Shaping a Nanobody for a DUF6455 Family Protein

The chemical problem at this site is one of mixed character. Our target, a DUF6455 family protein from Paracoccaceae, presents helices where greasy side chains lie among acids and bases, with a polar loop alongside. A binder has to cover the nonpolar surface without stranding the charges around it.

Here is the target sequence, which may be one domain of the protein: MTHPLGDIRHHFMLSQSMAKVIGADLAHAVHEGRLSQQDWSDAVTRCRGCDWAQACEDWLVAQGEADAAAPATCANAALFRRLAS

And here is the starting nanobody: QVQLVESGGSLVQPGGSLRLSCAASGRIDDDYIVGWFRQAPGKEREFVAAILWVFGRTNYADSAKGRFTLSRDNTKNTVYLQMNSLKPDDTAVYYCAAAELGKNIRNYERYKYWGQGTQVTVSS

A model of the two together, with the target as the first chain:
Amino acid sequence: MTHPLGDIRHHFMLSQSMAKVIGADLAHAVHEGRLSQQDWSDAVTRCRGCDWAQACEDWLVAQGEADAAAPATCANAALFRRLAS
Amino acid sequence: QVQLVESGGSLVQPGGSLRLSCAASGRIDDDYIVGWFRQAPGKEREFVAAILWVFGRTNYADSAKGRFTLSRDNTKNTVYLQMNSLKPDDTAVYYCAAAELGKNIRNYERYKYWGQGTQVTVSS
């Protein structure tokens, strides 16, 4: 048994904030068929299992540089890299 | 639409403290950054500090670290910049600004909404 999942509302906001910081337009990805609702639900669930959530908040506000990419510590790093354009 | 109004700018002595306020007239969305910039005569607008609204996390310019504290009051849609250990170099017009969360949060060109500014003068 792993640790309990984090709060769903909190991790939904974290996942959305990460997408915004790295420039991944989620609405556009959904429109193009590159992201389903199930894909997004799975991503939020992966984020809820992430131990890095508090440091993630600090990372999000620290990104002053252009072309920031999702850090390797993000449970959804691969997804966000694929969605970023 | 967000309208921002700064207040609290004043004349203070070196080593003194001052608290600036920025009140937003509209609701600030969770995915917004609210920041403070300053501009001294003949200089470019300079990043001071920003707060990510949804999480209350802050980012400070090197010149502000350890001396300035940015905080928010969700119930009043207001941010506060507490400035301690003020120095003459802090003399500037301080501007409150807001933008959607994204890249380059320290670049003033990213910010859509601006207040009119409040003058801070640090002099003996």

Every structure and outcome we discuss is computed, with no affinity measured. Numbering runs sequentially along each chain, without an antibody numbering scheme.

At the start, the binder's CDR1 meets target Met13 and Lys20. CDR2 lies across the helices, from target His10 to Val61, and CDR3 reaches target Ser17, Val21, Val61 and Asp67. In each round, a script makes one or two swaps in the running best binder.

Round 1. We swap leucine 52 to glycine and arginine 106 to serine, and predicted affinity drops sharply. Binder Leu52, in CDR2, rests on target Val61, while Arg106, in CDR3, has no consistent partner. The variant has no reliable bound structure to inspect. Removing a hydrophobic side chain could leave a hole, but we cannot separate the two swaps.

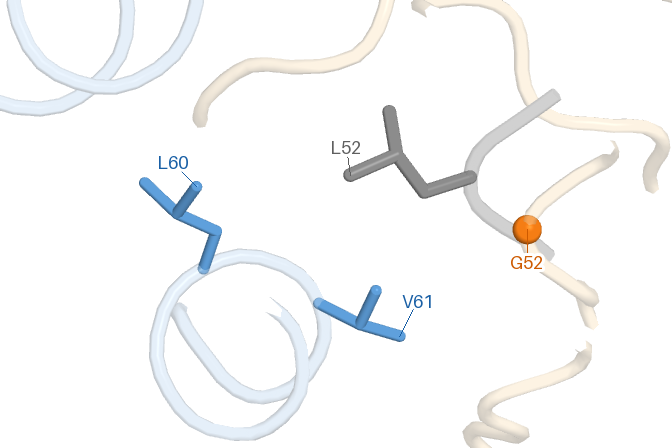
Leucine 52 to glycine beside target Leu60 and Val61, with the old side chain in gray, the new residue in orange and the target in blue. These views use one predicted model apiece and draw its polar contacts as dashes; some don't hold up in repeat predictions, and the text doesn't count them.

Round 2. Changing phenylalanine 55 to leucine badly hurts predicted binding. This CDR2 ring lies against target His10, Met13, Leu14 and Glu57, spanning both helical stretches. With leucine, the model cannot place the binder with confidence. Leucine is still greasy, so the ring's size and flat face probably matter.

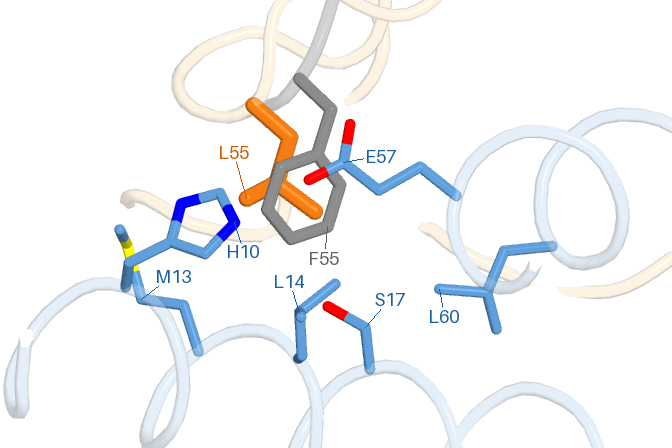
Phenylalanine 55 to leucine, with target His10, Met13, Leu14, Ser17, Glu57 and Leu60.

Round 3. Phenylalanine 55 to leucine, now with asparagine 104 to serine, appears to impair modelled binding severely. Binder Asn104, in CDR3, only brushes the target loop from Gln63 to Glu65. Again no dependable complex emerges. Losing the ring is enough to do this by itself, and serine offers no rescue.

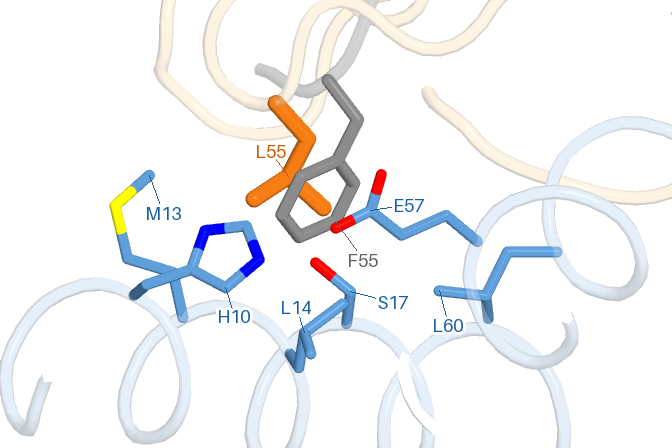
Phenylalanine 55 to leucine among target His10, Met13, Leu14, Ser17, Glu57 and Leu60.

Round 4. Judged against the running best, asparagine 59 to glutamate gives diminished predicted binding. Binder Asn59, in CDR2, touches target Val61 and hydrogen-bonds to its backbone. The variant's placement is uncertain, but an amide can donate a hydrogen bond to a backbone carbonyl and a carboxylate cannot, which may explain the loss.

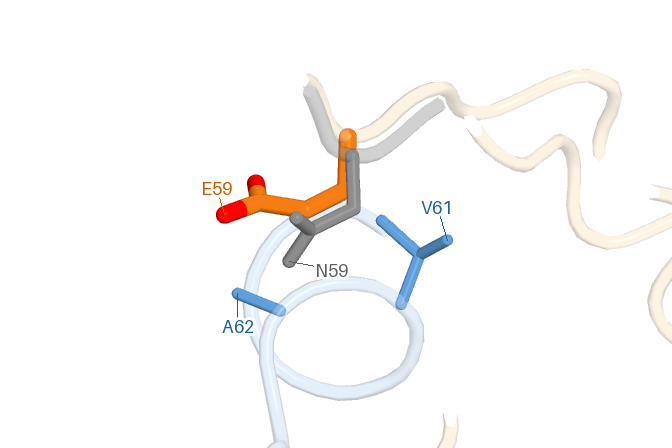
Asparagine 59 to glutamate, next to target Val61 and Ala62.

Round 5. With leucine 52 to valine, the computed grip is far looser than before. Leucine reaches target Val61, whereas the valine variant settles into no trustworthy arrangement. Valine is shorter and branches closer to the backbone, so we can infer that this position needs reach as well as hydrophobicity.

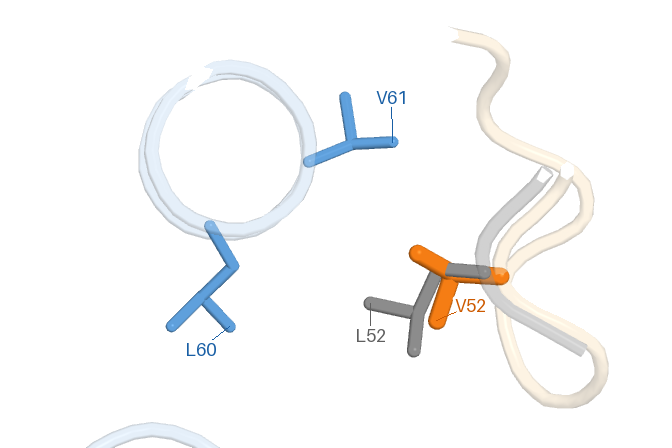
Leucine 52 to valine, facing target Leu60 and Val61.

Round 6. Next is valine 54 to tyrosine, and predicted affinity goes up. In CDR2, valine touches target Met13. Tyrosine keeps that contact and adds target His10, while binder Leu52 picks up target Leu60. The ring plausibly covers more of the helix, and both methionine and histidine make good aromatic partners. This becomes the running best.

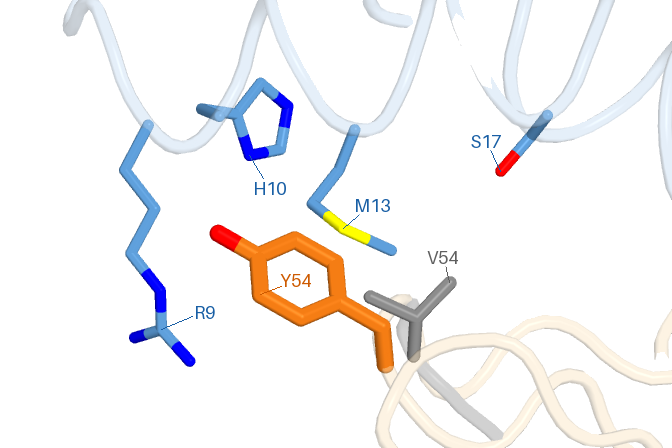
Valine 54 to tyrosine, with target Arg9, His10, Met13 and Ser17.

Round 7. The arginine 57 to lysine change is about neutral for predicted binding. Binder Arg57, in CDR2, forms salt bridges with target Glu57 and Asp58. Lysine keeps only the Asp58 bridge, though it still leans on target Glu57 and Val61, and CDR3 trades some contacts along the target loop. Either base seems adequate beside these acids. Arginine stays.

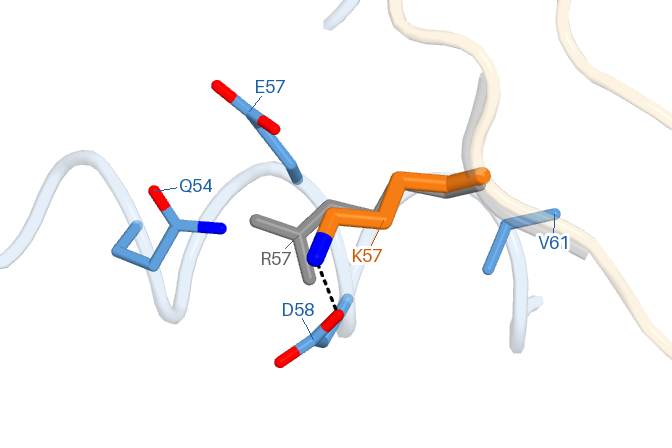
Arginine 57 to lysine, near target Gln54, Glu57, Asp58 and Val61.

Round 8. Leucine 52 to phenylalanine, together with glycine 102 to serine, appears to improve binding in the model. Binder Phe52 holds target Val61 but gives up Leu60, and Ser102, in CDR3, grazes target Lys20 and Val21 just as glycine does. Elsewhere, binder Tyr54 gains a hydrogen bond to target His10, Phe55 reaches target Ser17, and Asn59 bonds to the backbone of target Ala62, while a few packing contacts fade. CDR2 may be seating better, but neither swap can claim the credit alone. We carry both forward.

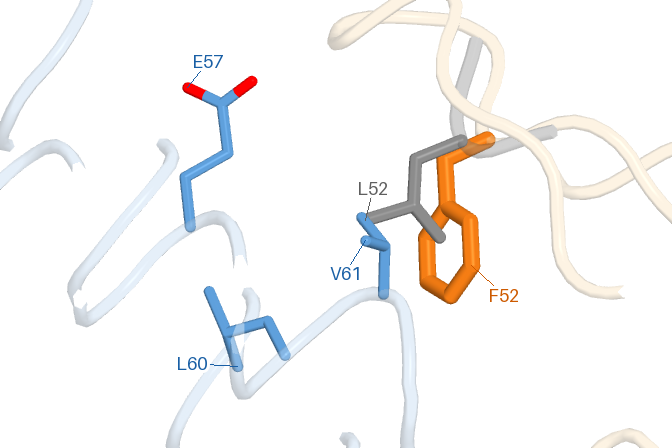
Leucine 52 to phenylalanine, alongside target Glu57, Leu60 and Val61.

Round 9. Against the running best, threonine 58 to alanine makes no real difference to predicted binding. This CDR2 threonine hardly meets target Val61, and alanine has no lasting contact at all. The side chain seems to contribute little, and we keep threonine.

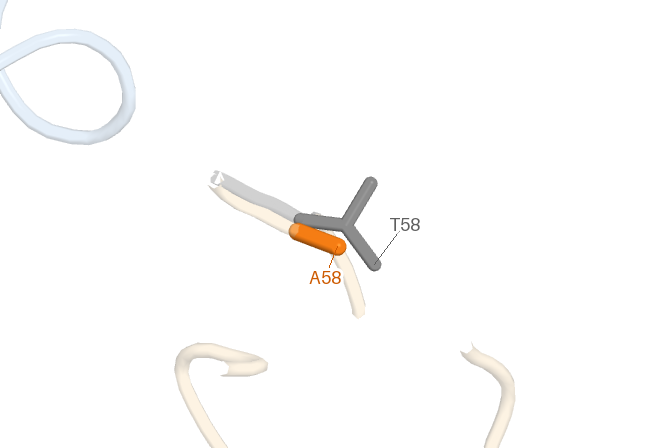
Threonine 58 to alanine, with no target residue near enough to draw.

Round 10. With serine 102 to asparagine and asparagine 104 to serine, the modelled grip is about as tight as before. Position 102 still skims target Lys20 and Val21, and the light touch of position 104 on the target loop shrinks to Gly64. Binder Glu100 gains a salt bridge to target Lys20, without evident benefit. These small polar residues seem to bear little load, and neither swap is kept.

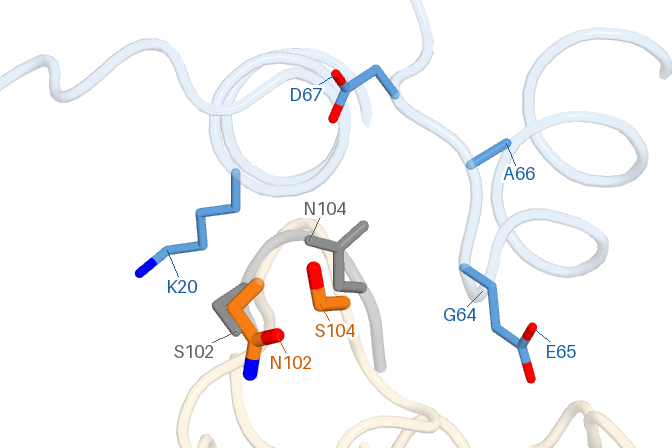
Serine 102 to asparagine and asparagine 104 to serine, with target Lys20 and Gly64 through Asp67.

Round 11. For aspartate 31 to glutamate with threonine 58 to asparagine, predicted affinity is essentially flat. Binder Asp31, in CDR1, pairs with target Lys20. The longer glutamate loses that salt bridge and only brushes target Met13, Gln16 and Lys20, while position 58 stays marginal. The bridge looks dispensable here, perhaps because water competes for it. The running best stands.

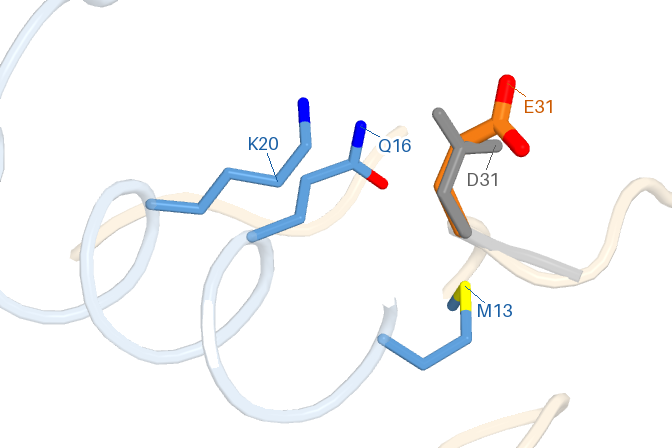
Aspartate 31 to glutamate, near target Met13, Gln16 and Lys20.

Round 12. Combining aspartate 31 to glutamate with asparagine 59 to phenylalanine greatly hurts predicted binding. Binder Asn59 by now hydrogen-bonds to the backbone of target Val61, Ala62 and Gln63, where a helix ends. Phenylalanine replaces all of that with packing on Val61. Glu31 again loses the bridge to target Lys20, but since that is tolerated in round 11, suspicion falls on position 59.

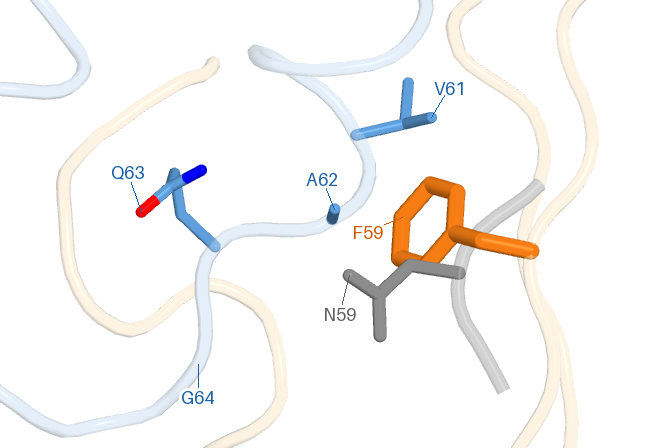
Asparagine 59 to phenylalanine, against target Val61, Ala62, Gln63 and Gly64.

Round 13. Isoleucine 105 to tyrosine appears to leave computed binding about where it is. This CDR3 residue makes a backbone-to-backbone hydrogen bond with target Gly64. Tyrosine preserves it, packs there too, and bonds to the backbone of target Val61. Meanwhile the CDR2 contacts gained in round 8 slip away, so gains and losses may cancel. Isoleucine remains.

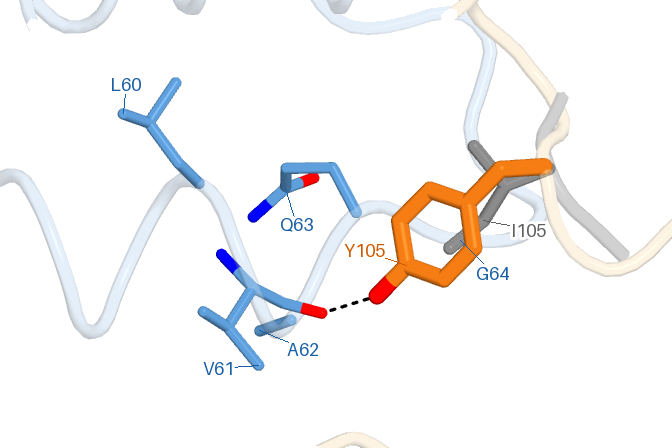
Isoleucine 105 to tyrosine, beside target Leu60 through Gly64.

Round 14. Compared with the running best, arginine 106 to asparagine weakens predicted binding. Both residues pack against target Gly64 and bond to it through the backbone, but only arginine reaches target Glu65. Binder Asn59 also loses its bond to target Val61, among other CDR2 shifts. A long, positive side chain probably suits this acidic loop, so we retain it.

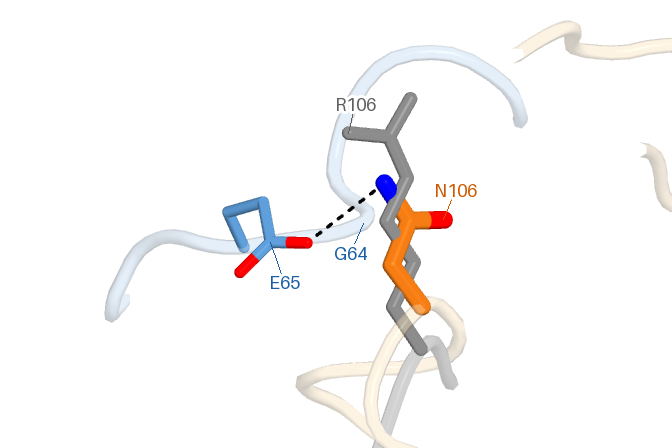
Arginine 106 to asparagine, with target Gly64 and Glu65.

Round 15. With asparagine 59 to tryptophan, the predicted grip is much looser. The indole rests on target Ala62, and the three backbone hydrogen bonds from this position disappear. Glutamate, phenylalanine and tryptophan have now all featured in poorer designs, which suggests that this helix end favors a compact, neutral hydrogen-bond donor.

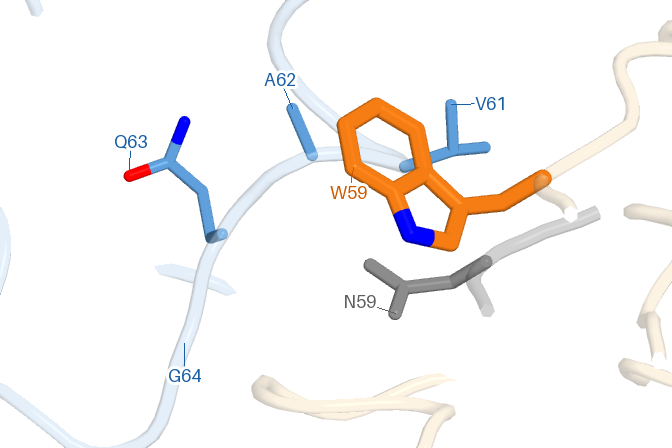
Asparagine 59 to tryptophan, next to target Val61 through Gly64.

Round 16. We swap tyrosine 54 to glutamate, and predicted affinity falls steeply. Tyrosine covers target Arg9, His10 and Met13 and hydrogen-bonds to the histidine. Glutamate might seem a match for that arginine, yet no convincing complex results. Since valine is workable and tyrosine better, nonpolar coverage is probably what counts here.

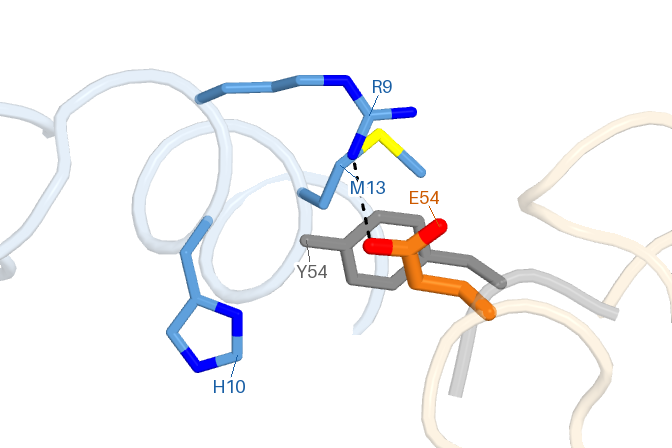
Tyrosine 54 to glutamate, facing target Arg9, His10 and Met13.

Round 17. Changing aspartate 30 to phenylalanine and leucine 101 to glutamine does heavy damage to predicted binding. Binder Asp30, in CDR1, has a salt bridge with target Arg9, and Leu101, in CDR3, sits on target Ser17, Lys20 and Val21. The variant cannot be placed reliably. One swap removes a charge pair and the other makes a greasy contact polar, so either or both could be responsible.

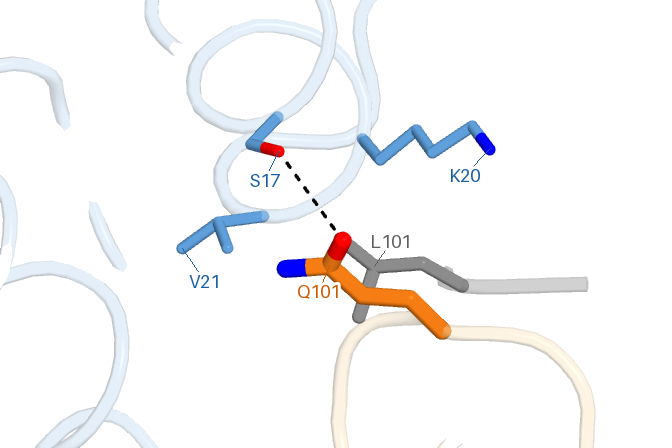
Leucine 101 to glutamine, with target Ser17, Lys20 and Val21.

Round 18. Asparagine 104 to arginine appears to strengthen modelled binding. Asparagine merely skirts the target loop from Gly64 to Asp67. Arginine lies against target Ala66 and forms a salt bridge with Asp67, while binder Asp31 regains its packing on target Lys20. Length and positive charge seem to supply what asparagine and serine lack, and we keep this swap.

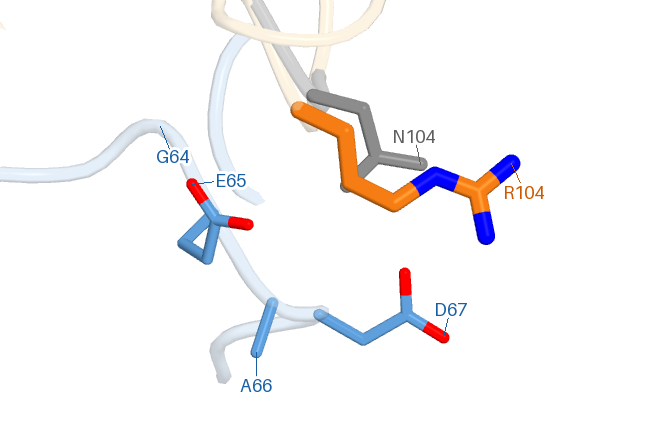
Asparagine 104 to arginine, along target Gly64, Glu65, Ala66 and Asp67.

That brings us to the best design overall: QVQLVESGGSLVQPGGSLRLSCAASGRIDDDYIVGWFRQAPGKEREFVAAIFWYFGRTNYADSAKGRFTLSRDNTKNTVYLQMNSLKPDDTAVYYCAAAELSKRIRNYERYKYWGQGTQVTVSS

It carries leucine 52 to phenylalanine, valine 54 to tyrosine, glycine 102 to serine and asparagine 104 to arginine. Its interface is modelled with confidence, and its predicted binding is far better than at the start.

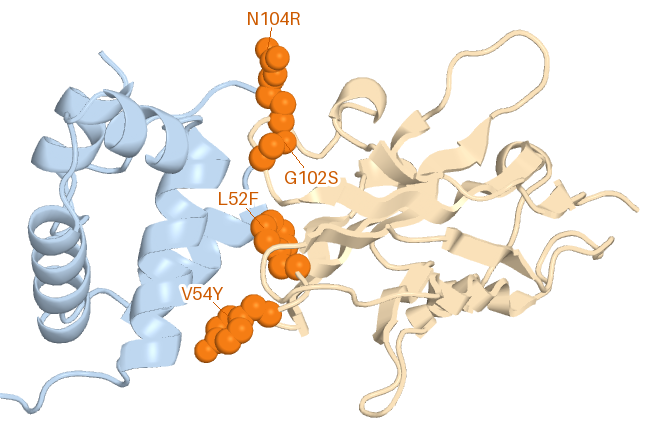
The final complex, with the target in pale blue, the binder in pale orange and the side chains that differ from the start as orange spheres.

So what does this target want? The predictions favor a hydrophobic center in CDR2: aromatic rings at binder positions 54 and 55 over the target's His10, Met13 and Leu14, and leucine or phenylalanine at 52 against target Val61. They favor asparagine at binder position 59, bonding to the target backbone at the helix end.

Around that center, the models prefer complementary charge: a base at binder position 57 for target Glu57 and Asp58, and arginines at 104 and 106 for target Asp67 and Glu65. Binder Asp30 and Leu101 are worth preserving, though they are tested only together. Binder positions 31, 58, 102 and 105 tolerate some variation.

Finally, the predictions argue against shrinking binder residues 52, 55 or 106, putting an acid at 54 or 59, or replacing the hydrogen bonds of Asn59 with aromatic bulk.